The target was inositol monophosphatase from Bartonella washoeensis.

Target sequence: MIENNKKKQYLHLVFGGELKNLNSNQFRNPDDLDVVGIFADYQSAHEAWQAKAQSSVDNALQRYYIVDLHQFLDPETGDAE

Starting nanobody (both chains numbered sequentially): QVQLQESGGGLVQAGGSLRLSCAASERTYRIGAVGWFRQAPGREREFLAQILSKDGATYYAESVKDRTTISRDNAKNTVYLEMNNLNADDTGIYFCAALVLKGNRISGFSLYWGQGTQVTVSS

In silico complex, binder last:
Amino acid sequence: MIENNKKKQYLHLVFGGELKNLNSNQFRNPDDLDVVGIFADYQSAHEAWQAKAQSSVDNALQRYYIVDLHQFLDPETGDAE
Amino acid sequence: QVQLQESGGGLVQAGGSLRLSCAASERTYRIGAVGWFRQAPGREREFLAQILSKDGATYYAESVKDRTTISRDNAKNTVYLEMNNLNADDTGIYFCAALVLKGNRISGFSLYWGQGTQVTVSS
């Protein structure tokens, strides 16, 4: 029996928004950011990200990201951040 | 600074229910989501549920989704966690956390934690 769902939890933020332009790393309206969720495993985060990316394919400025949250715990890598 | 206060913990009999509150007392920052976590003795902090500020959408950890509800009262700036059919494995410290959005850059966010509320389930 495999019990992978009880292993380590890594918090992943999925969020997105409309960039100011195609060459920007800044959002047009930071008050309108689309926070998709915080997920305790990468697979859940990736599924949520993928759904949002697919629903926004018609708007090249609407971008979604998966971001690791480093709150209270070091990553399992052991590397310095 | 966002300040979060959990309440509603205490002693609960097995098979019973809990209703926890997470009140935000600071409005200087924008809160994008609120989540509930718990930490049993000797274990890592475990995600339970979250609610998004923009549309109220919810997501639950698979292990508790059939007996857990997260909800929000916007008038009171409070997020609630209800969990039914409690057992001894639900004993622990329950924390709320707020995702705070800062600025307009992709990395402009932080996660802030409350101090926690103890829940003890007796058999």

All structures and binding changes described here were computed predictions, not experimental observations.

## Candidate 1: G103D

Binder G103, in CDR3, only grazed target P30. With G103D in place, the target was predicted to be engaged about as well as by the parent sequence, which was retained. The aspartate found no lasting partner, and contacts gained elsewhere came with losses.

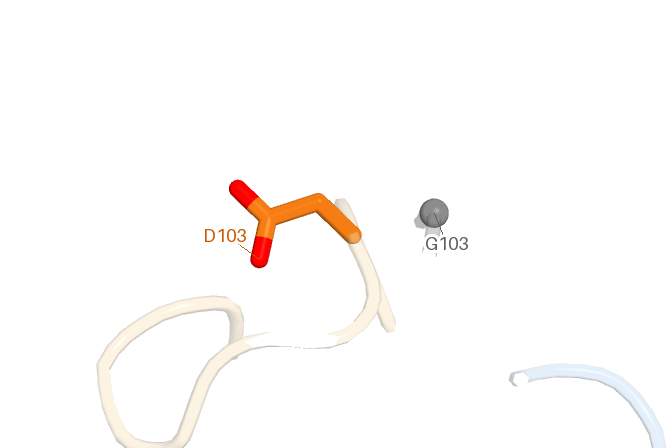
G103D is shown with no target residue close enough to draw; close-ups color the old side chain gray, the new one orange and target residues blue. Here and below, any dashes link polar atoms that lie close in one sampled model; the description keeps to bonds found in a majority of the models.

## Candidate 2: L111R

Binder L111, in CDR3, lay lightly against target L11, I38 and L69. L111R seemed to hurt predicted binding and was dropped. No reliable pose emerged, perhaps because a charge was poorly suited to these hydrophobic neighbors.

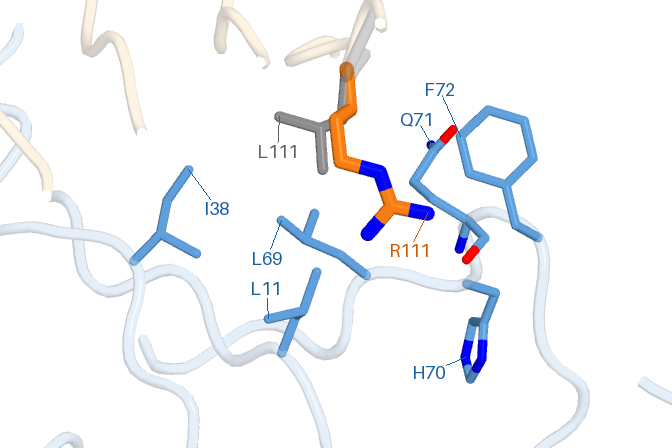
L111R is overlaid on the parent pose near target L11, I38 and L69.

## Candidate 3: Y59P+S110Y

Binder Y59, in CDR2, brushed target F39, while S110, in CDR3, had no steady partner. Carrying Y59P+S110Y, the modelled complex appeared more stable, and this became the parent sequence.

Neither new residue made a lasting contact, but the pose shifted. Binder K54 gained a hydrogen bond to the target's D32 backbone, and binder L99 and F109 reached target L69 and L33, respectively, while some other packing was lost. The benefit may have been indirect, and neither mutation could be credited alone.

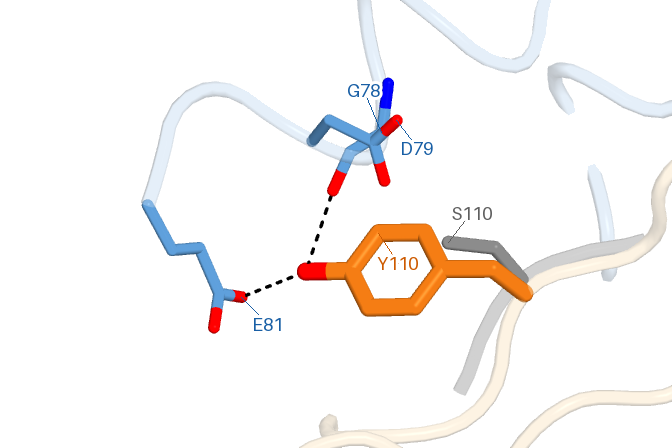
S110Y is shown near target G78, D79 and E81, with the old binder overlaid on the new pose.

## Candidate 4: K102Y

Binder K102, in CDR3, had no steady contact with the target. The prediction was that K102Y greatly weakened binding, so the lysine stayed. The variant could not be placed reliably, and the parent's contacts offered no explanation.

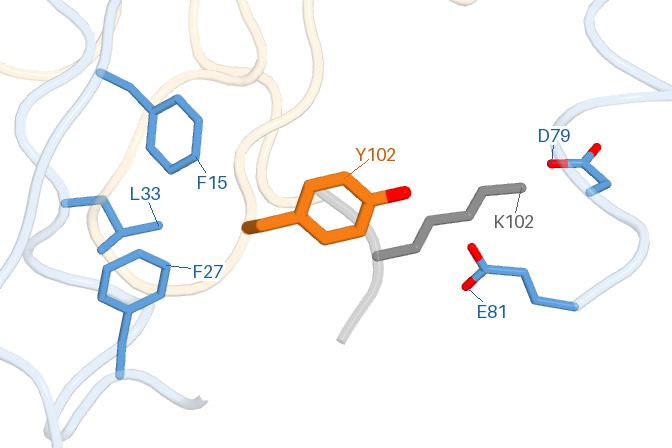
K102Y is overlaid on the parent pose near target F27, L33, D79 and E81.

## Candidate 5: Q50H+K54R

In CDR2, binder Q50 packed against target G37 and I38 and hydrogen-bonded to the I38 backbone. Binder K54 formed a salt bridge and a backbone hydrogen bond with target D32. With Q50H+K54R, predicted engagement was worse than for the parent sequence, which was kept.

The pose was uncertain. Since arginine preserved the positive charge, the likelier problem was histidine failing to reproduce glutamine's hydrogen bond.

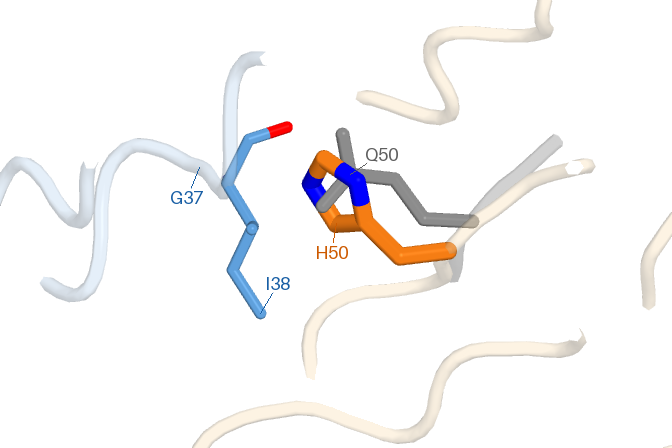
Q50H is shown beside target G37 and I38.

## Candidate 6: F109D

Binder F109, in CDR3, rested on target L13, F15, L33 and V35. F109D seemed to hurt predicted binding severely and was discarded. No dependable pose remained. Aspartate is costly to strip of water and probably could not replace a ring on this hydrophobic patch.

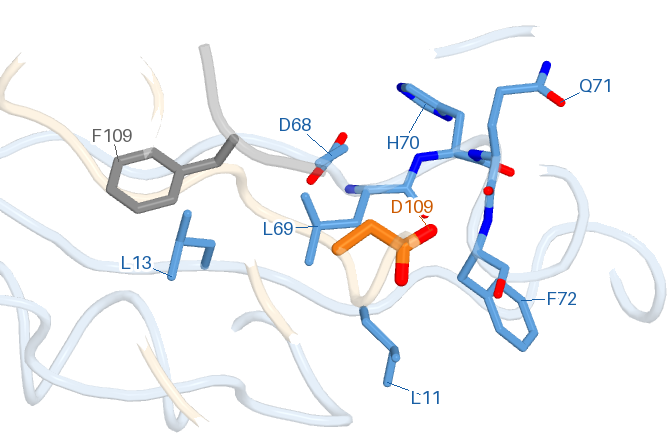
F109D is overlaid on the parent pose near target L11, L13 and L69.

## Candidate 7: K54E+N104Y

Binder K54 paired with target D32. Binder N104, in CDR3, packed against target Q26 and P30 and shared a backbone hydrogen bond with target F27. Carrying K54E+N104Y, the modelled complex appeared far less stable, and the pair was rejected.

Its geometry was unresolved. Glutamate may have been repelled by target D32, or tyrosine may have disturbed the close backbone pairing.

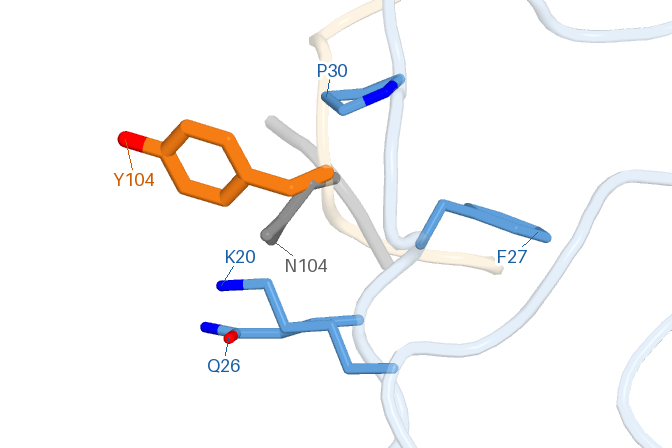
N104Y is shown with target K20, Q26, F27 and P30.

## Candidate 8: L101E+I106W

In CDR3, binder L101 touched target L33, and binder I106 nestled against target N25, F27 and Y65. L101E+I106W was expected to weaken binding sharply and was not kept. Without a reliable pose, both a charge beside leucine and an oversized ring at binder position 106 remained plausible causes.

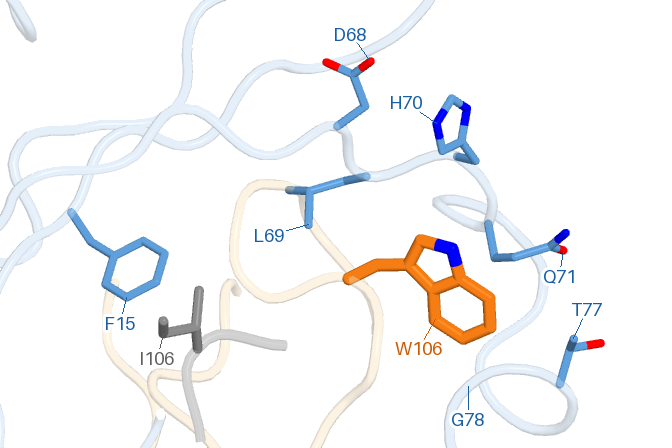
I106W is overlaid on the parent pose near target F15, L69 and H70.

## Candidate 9: L52I+L99W

Binder L52, in CDR2, skimmed target V35, V36 and G37, while L99, in CDR3, packed against target L13, V35 and L69. With L52I+L99W, the target was predicted to be engaged less well, so both leucines stayed.

No convincing pose was found. Both mutations preserved hydrophobicity, which suggested a problem of shape, from either tryptophan's bulk or isoleucine's branching.

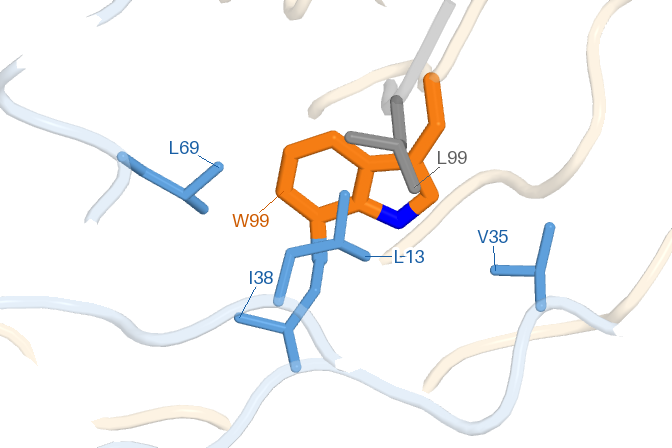
L99W is shown among target L13, V35, I38 and L69.

## Candidate 10: Q50T+I106Y+Y112M

Binder Q50 hydrogen-bonded to the target's I38 backbone, I106 lay against target N25, F27 and Y65, and Y112, in CDR3, grazed target D79. Q50T+I106Y+Y112M seemed to hurt predicted binding badly and was set aside.

The binder had no trustworthy placement. Threonine may have been too short for the hydrogen bond, or tyrosine too large for isoleucine's space, but the effects were not separated.

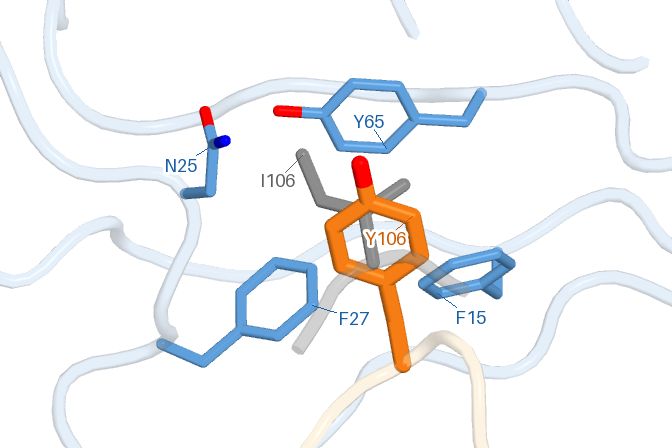
I106Y is shown with target F15, N25, F27 and Y65.

## Candidate 11: L52F+L101F+S107H

Binder L52 skimmed target V35 to G37, L101 touched target L33, and S107, in CDR3, had no steady partner. Carrying L52F+L101F+S107H, the computed complex appeared much less stable, and the parent sequence stood. The pose was again uncertain, possibly because the added rings caused crowding.

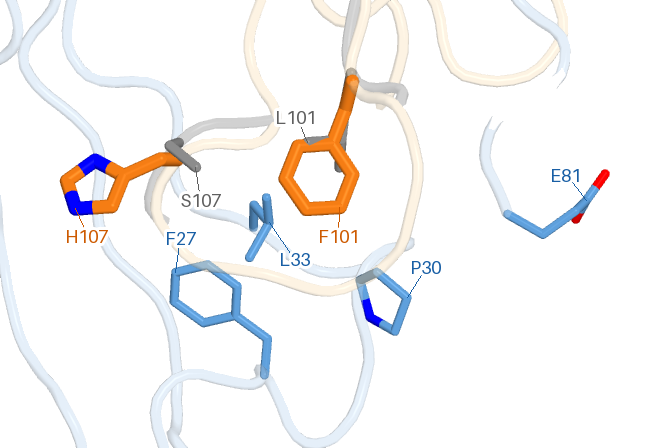
L101F and S107H are shown near target F27, P30, L33 and E81.

## Candidate 12: G32Y+K54R+G108A

Binder G32, in CDR1, barely reached target V35, K54 paired with target D32, and G108, in CDR3, made no lasting contact. G32Y+K54R+G108A was predicted to strengthen binding greatly and became the parent sequence.

Binder Y32 packed against target L33 and V35 and hydrogen-bonded to the target's P30 backbone, while binder L101 lost its packing on L33. Binder R54 formed a salt bridge with target D34, and A108 had no steady partner. Tyrosine, offering both a hydrophobic ring and a hydroxyl, plausibly filled space that glycine had left empty, although its contribution was not isolated.

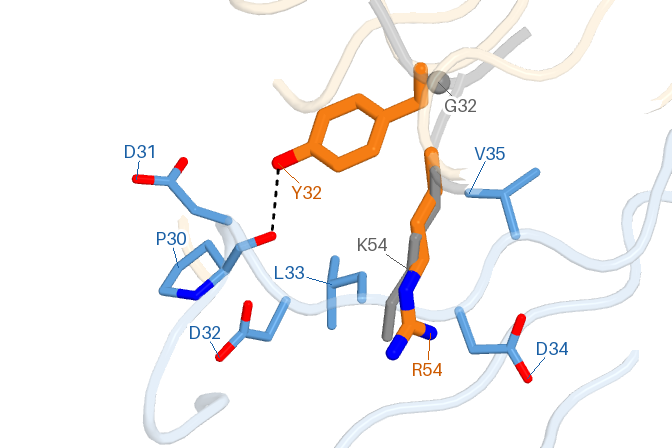
G32Y and K54R are shown along target P30 to V35.

## Candidate 13: R30H

Binder R30, in CDR1, held target D31 through packing, a salt bridge and a backbone hydrogen bond. With R30H, predicted engagement was about equal to that of the parent sequence, which was retained.

Histidine only brushed target D31, but binder R54 gained a salt bridge to target D32 and packing against D34. Either these compensated, or the original salt bridge had contributed little.

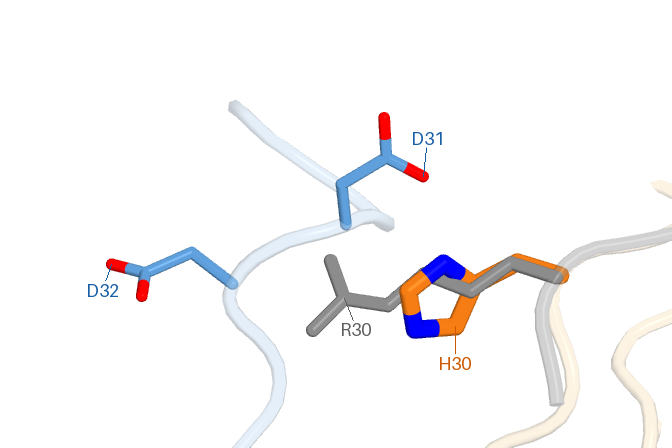
R30H is shown beside target D31 and D32.

## Candidate 14: L101F+F109I+L111I

Binder L101 now only grazed target P30 and L33, F109 covered target L13, F15, L33 and V35, and L111 packed against target L69. L101F+F109I+L111I seemed very damaging to predicted binding and was dropped.

Binder F101 reached target F27 and L33, but I109 kept only target L13 and F15. Binder I111 and L99 both lost their packing on target L69. Thinner coverage of the hydrophobic surface probably outweighed the gains.

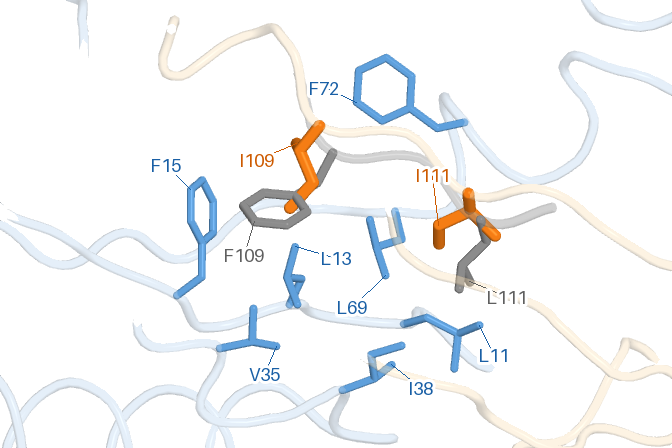
F109I and L111I are shown with target L13, F15, V35 and L69.

## Candidate 15: R54S+I106K

Binder R54 formed a salt bridge with target D34, and I106 packed against target N25, F27 and Y65. Carrying R54S+I106K, the modelled complex appeared far less stable, and neither mutation was kept.

No reliable pose emerged. Serine removed a charge beside an acidic loop and strand, while lysine introduced one where isoleucine had packed; either could have been responsible.

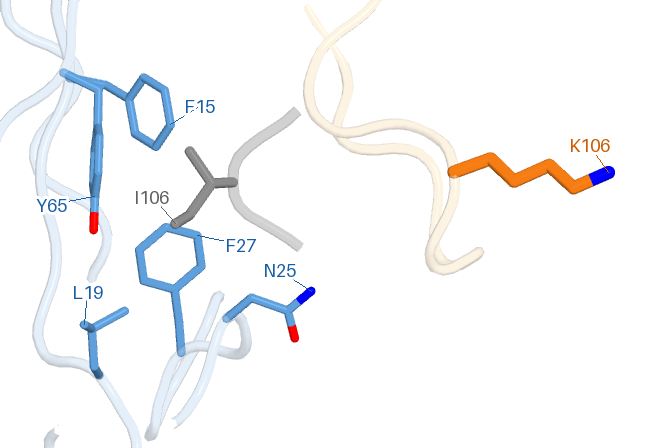
I106K is overlaid on the parent pose near target F15, N25, F27 and Y65.

## Candidate 16: L52Y+F109W

Binder L52 lightly touched target V35 to G37, and F109 rested on target L13, F15, L33 and V35. L52Y+F109W was predicted to weaken binding greatly, leaving the parent sequence unchanged.

Binder W109 kept the same partners, and Y52 packed against target V35 and G37, while binder Q50 lost its packing on target I38. Tyrosine may have crowded that strand, although with other contacts gained, the size of the loss was hard to explain.

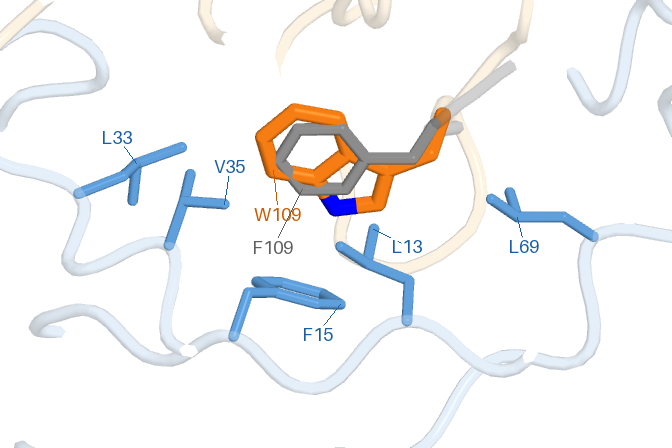
F109W is shown with target L13, F15, L33, V35 and L69.

## Candidate 17: R54K

Binder R54 paired with target D34. With R54K, the target was predicted to be engaged about equally well, and arginine was retained. Lysine hydrogen-bonded to the target's D32 backbone instead. Either basic residue apparently served, suggesting that the gain in candidate 12 came mainly from G32Y, G108A or both.

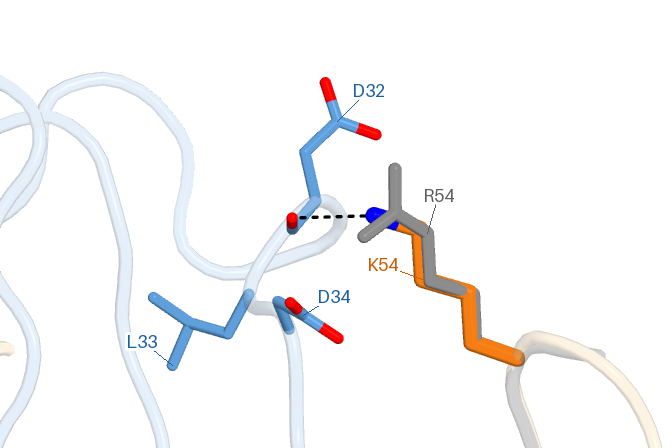
R54K is shown beside target D32, L33 and D34.

## Candidate 18: F109W

Binder F109 packed against target L13, F15, L33 and V35. F109W alone seemed to help predicted binding and was adopted.

Tryptophan kept those partners, probably covering them more fully with its larger ring, and binder R54 gained packing against target D34. This result pointed to L52Y as the harmful mutation in candidate 16, at least alongside W109.

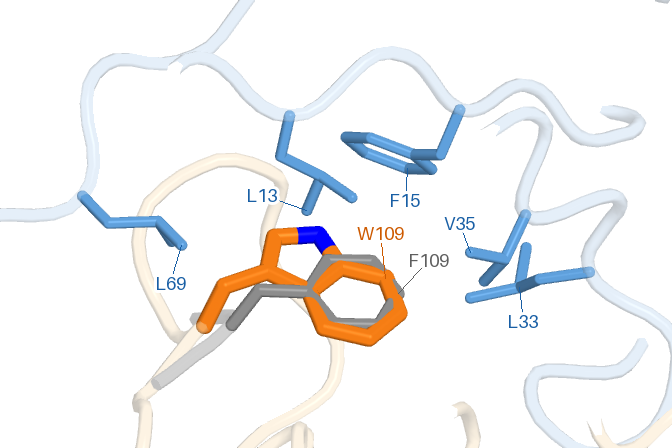
F109W is shown against target L13, F15, L33, V35 and L69.

## What the predictions favored

The best design, candidate 18, carried G32Y+K54R+Y59P+G108A+F109W+S110Y and was predicted to bind far better than the start, with a confidently modelled interface.

Final sequence: QVQLQESGGGLVQAGGSLRLSCAASERTYRIYAVGWFRQAPGREREFLAQILSRDGATPYAESVKDRTTISRDNAKNTVYLEMNNLNADDTGIYFCAALVLKGNRISAWYLYWGQGTQVTVSS

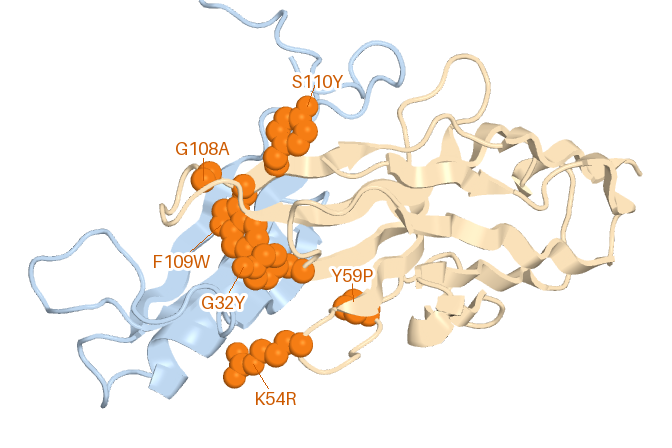
The final complex is shown with the target pale blue, the binder pale orange and side chains differing from the start as orange spheres.

The predictions favored hydrophobic coverage of target L13, F15, L33 and V35, using a large aromatic at binder position 109, supported by Y32 and L99. Binder I106 suited target F27 and Y65, and framework F37 covered target L11. Around this core, they favored keeping binder Q50 and N104 for hydrogen bonds to the target backbone at I38 and F27, and a basic residue at binder position 54 near target D32 and D34. Binder R30 was replaceable by histidine.

The predictions disfavored charge at binder positions 109 and 111, tyrosine at 52, and replacing K102 with tyrosine. Larger rings at binder positions 99, 101 and 106 also accompanied losses, though only in combination with other mutations, so avoiding them was a more tentative lesson.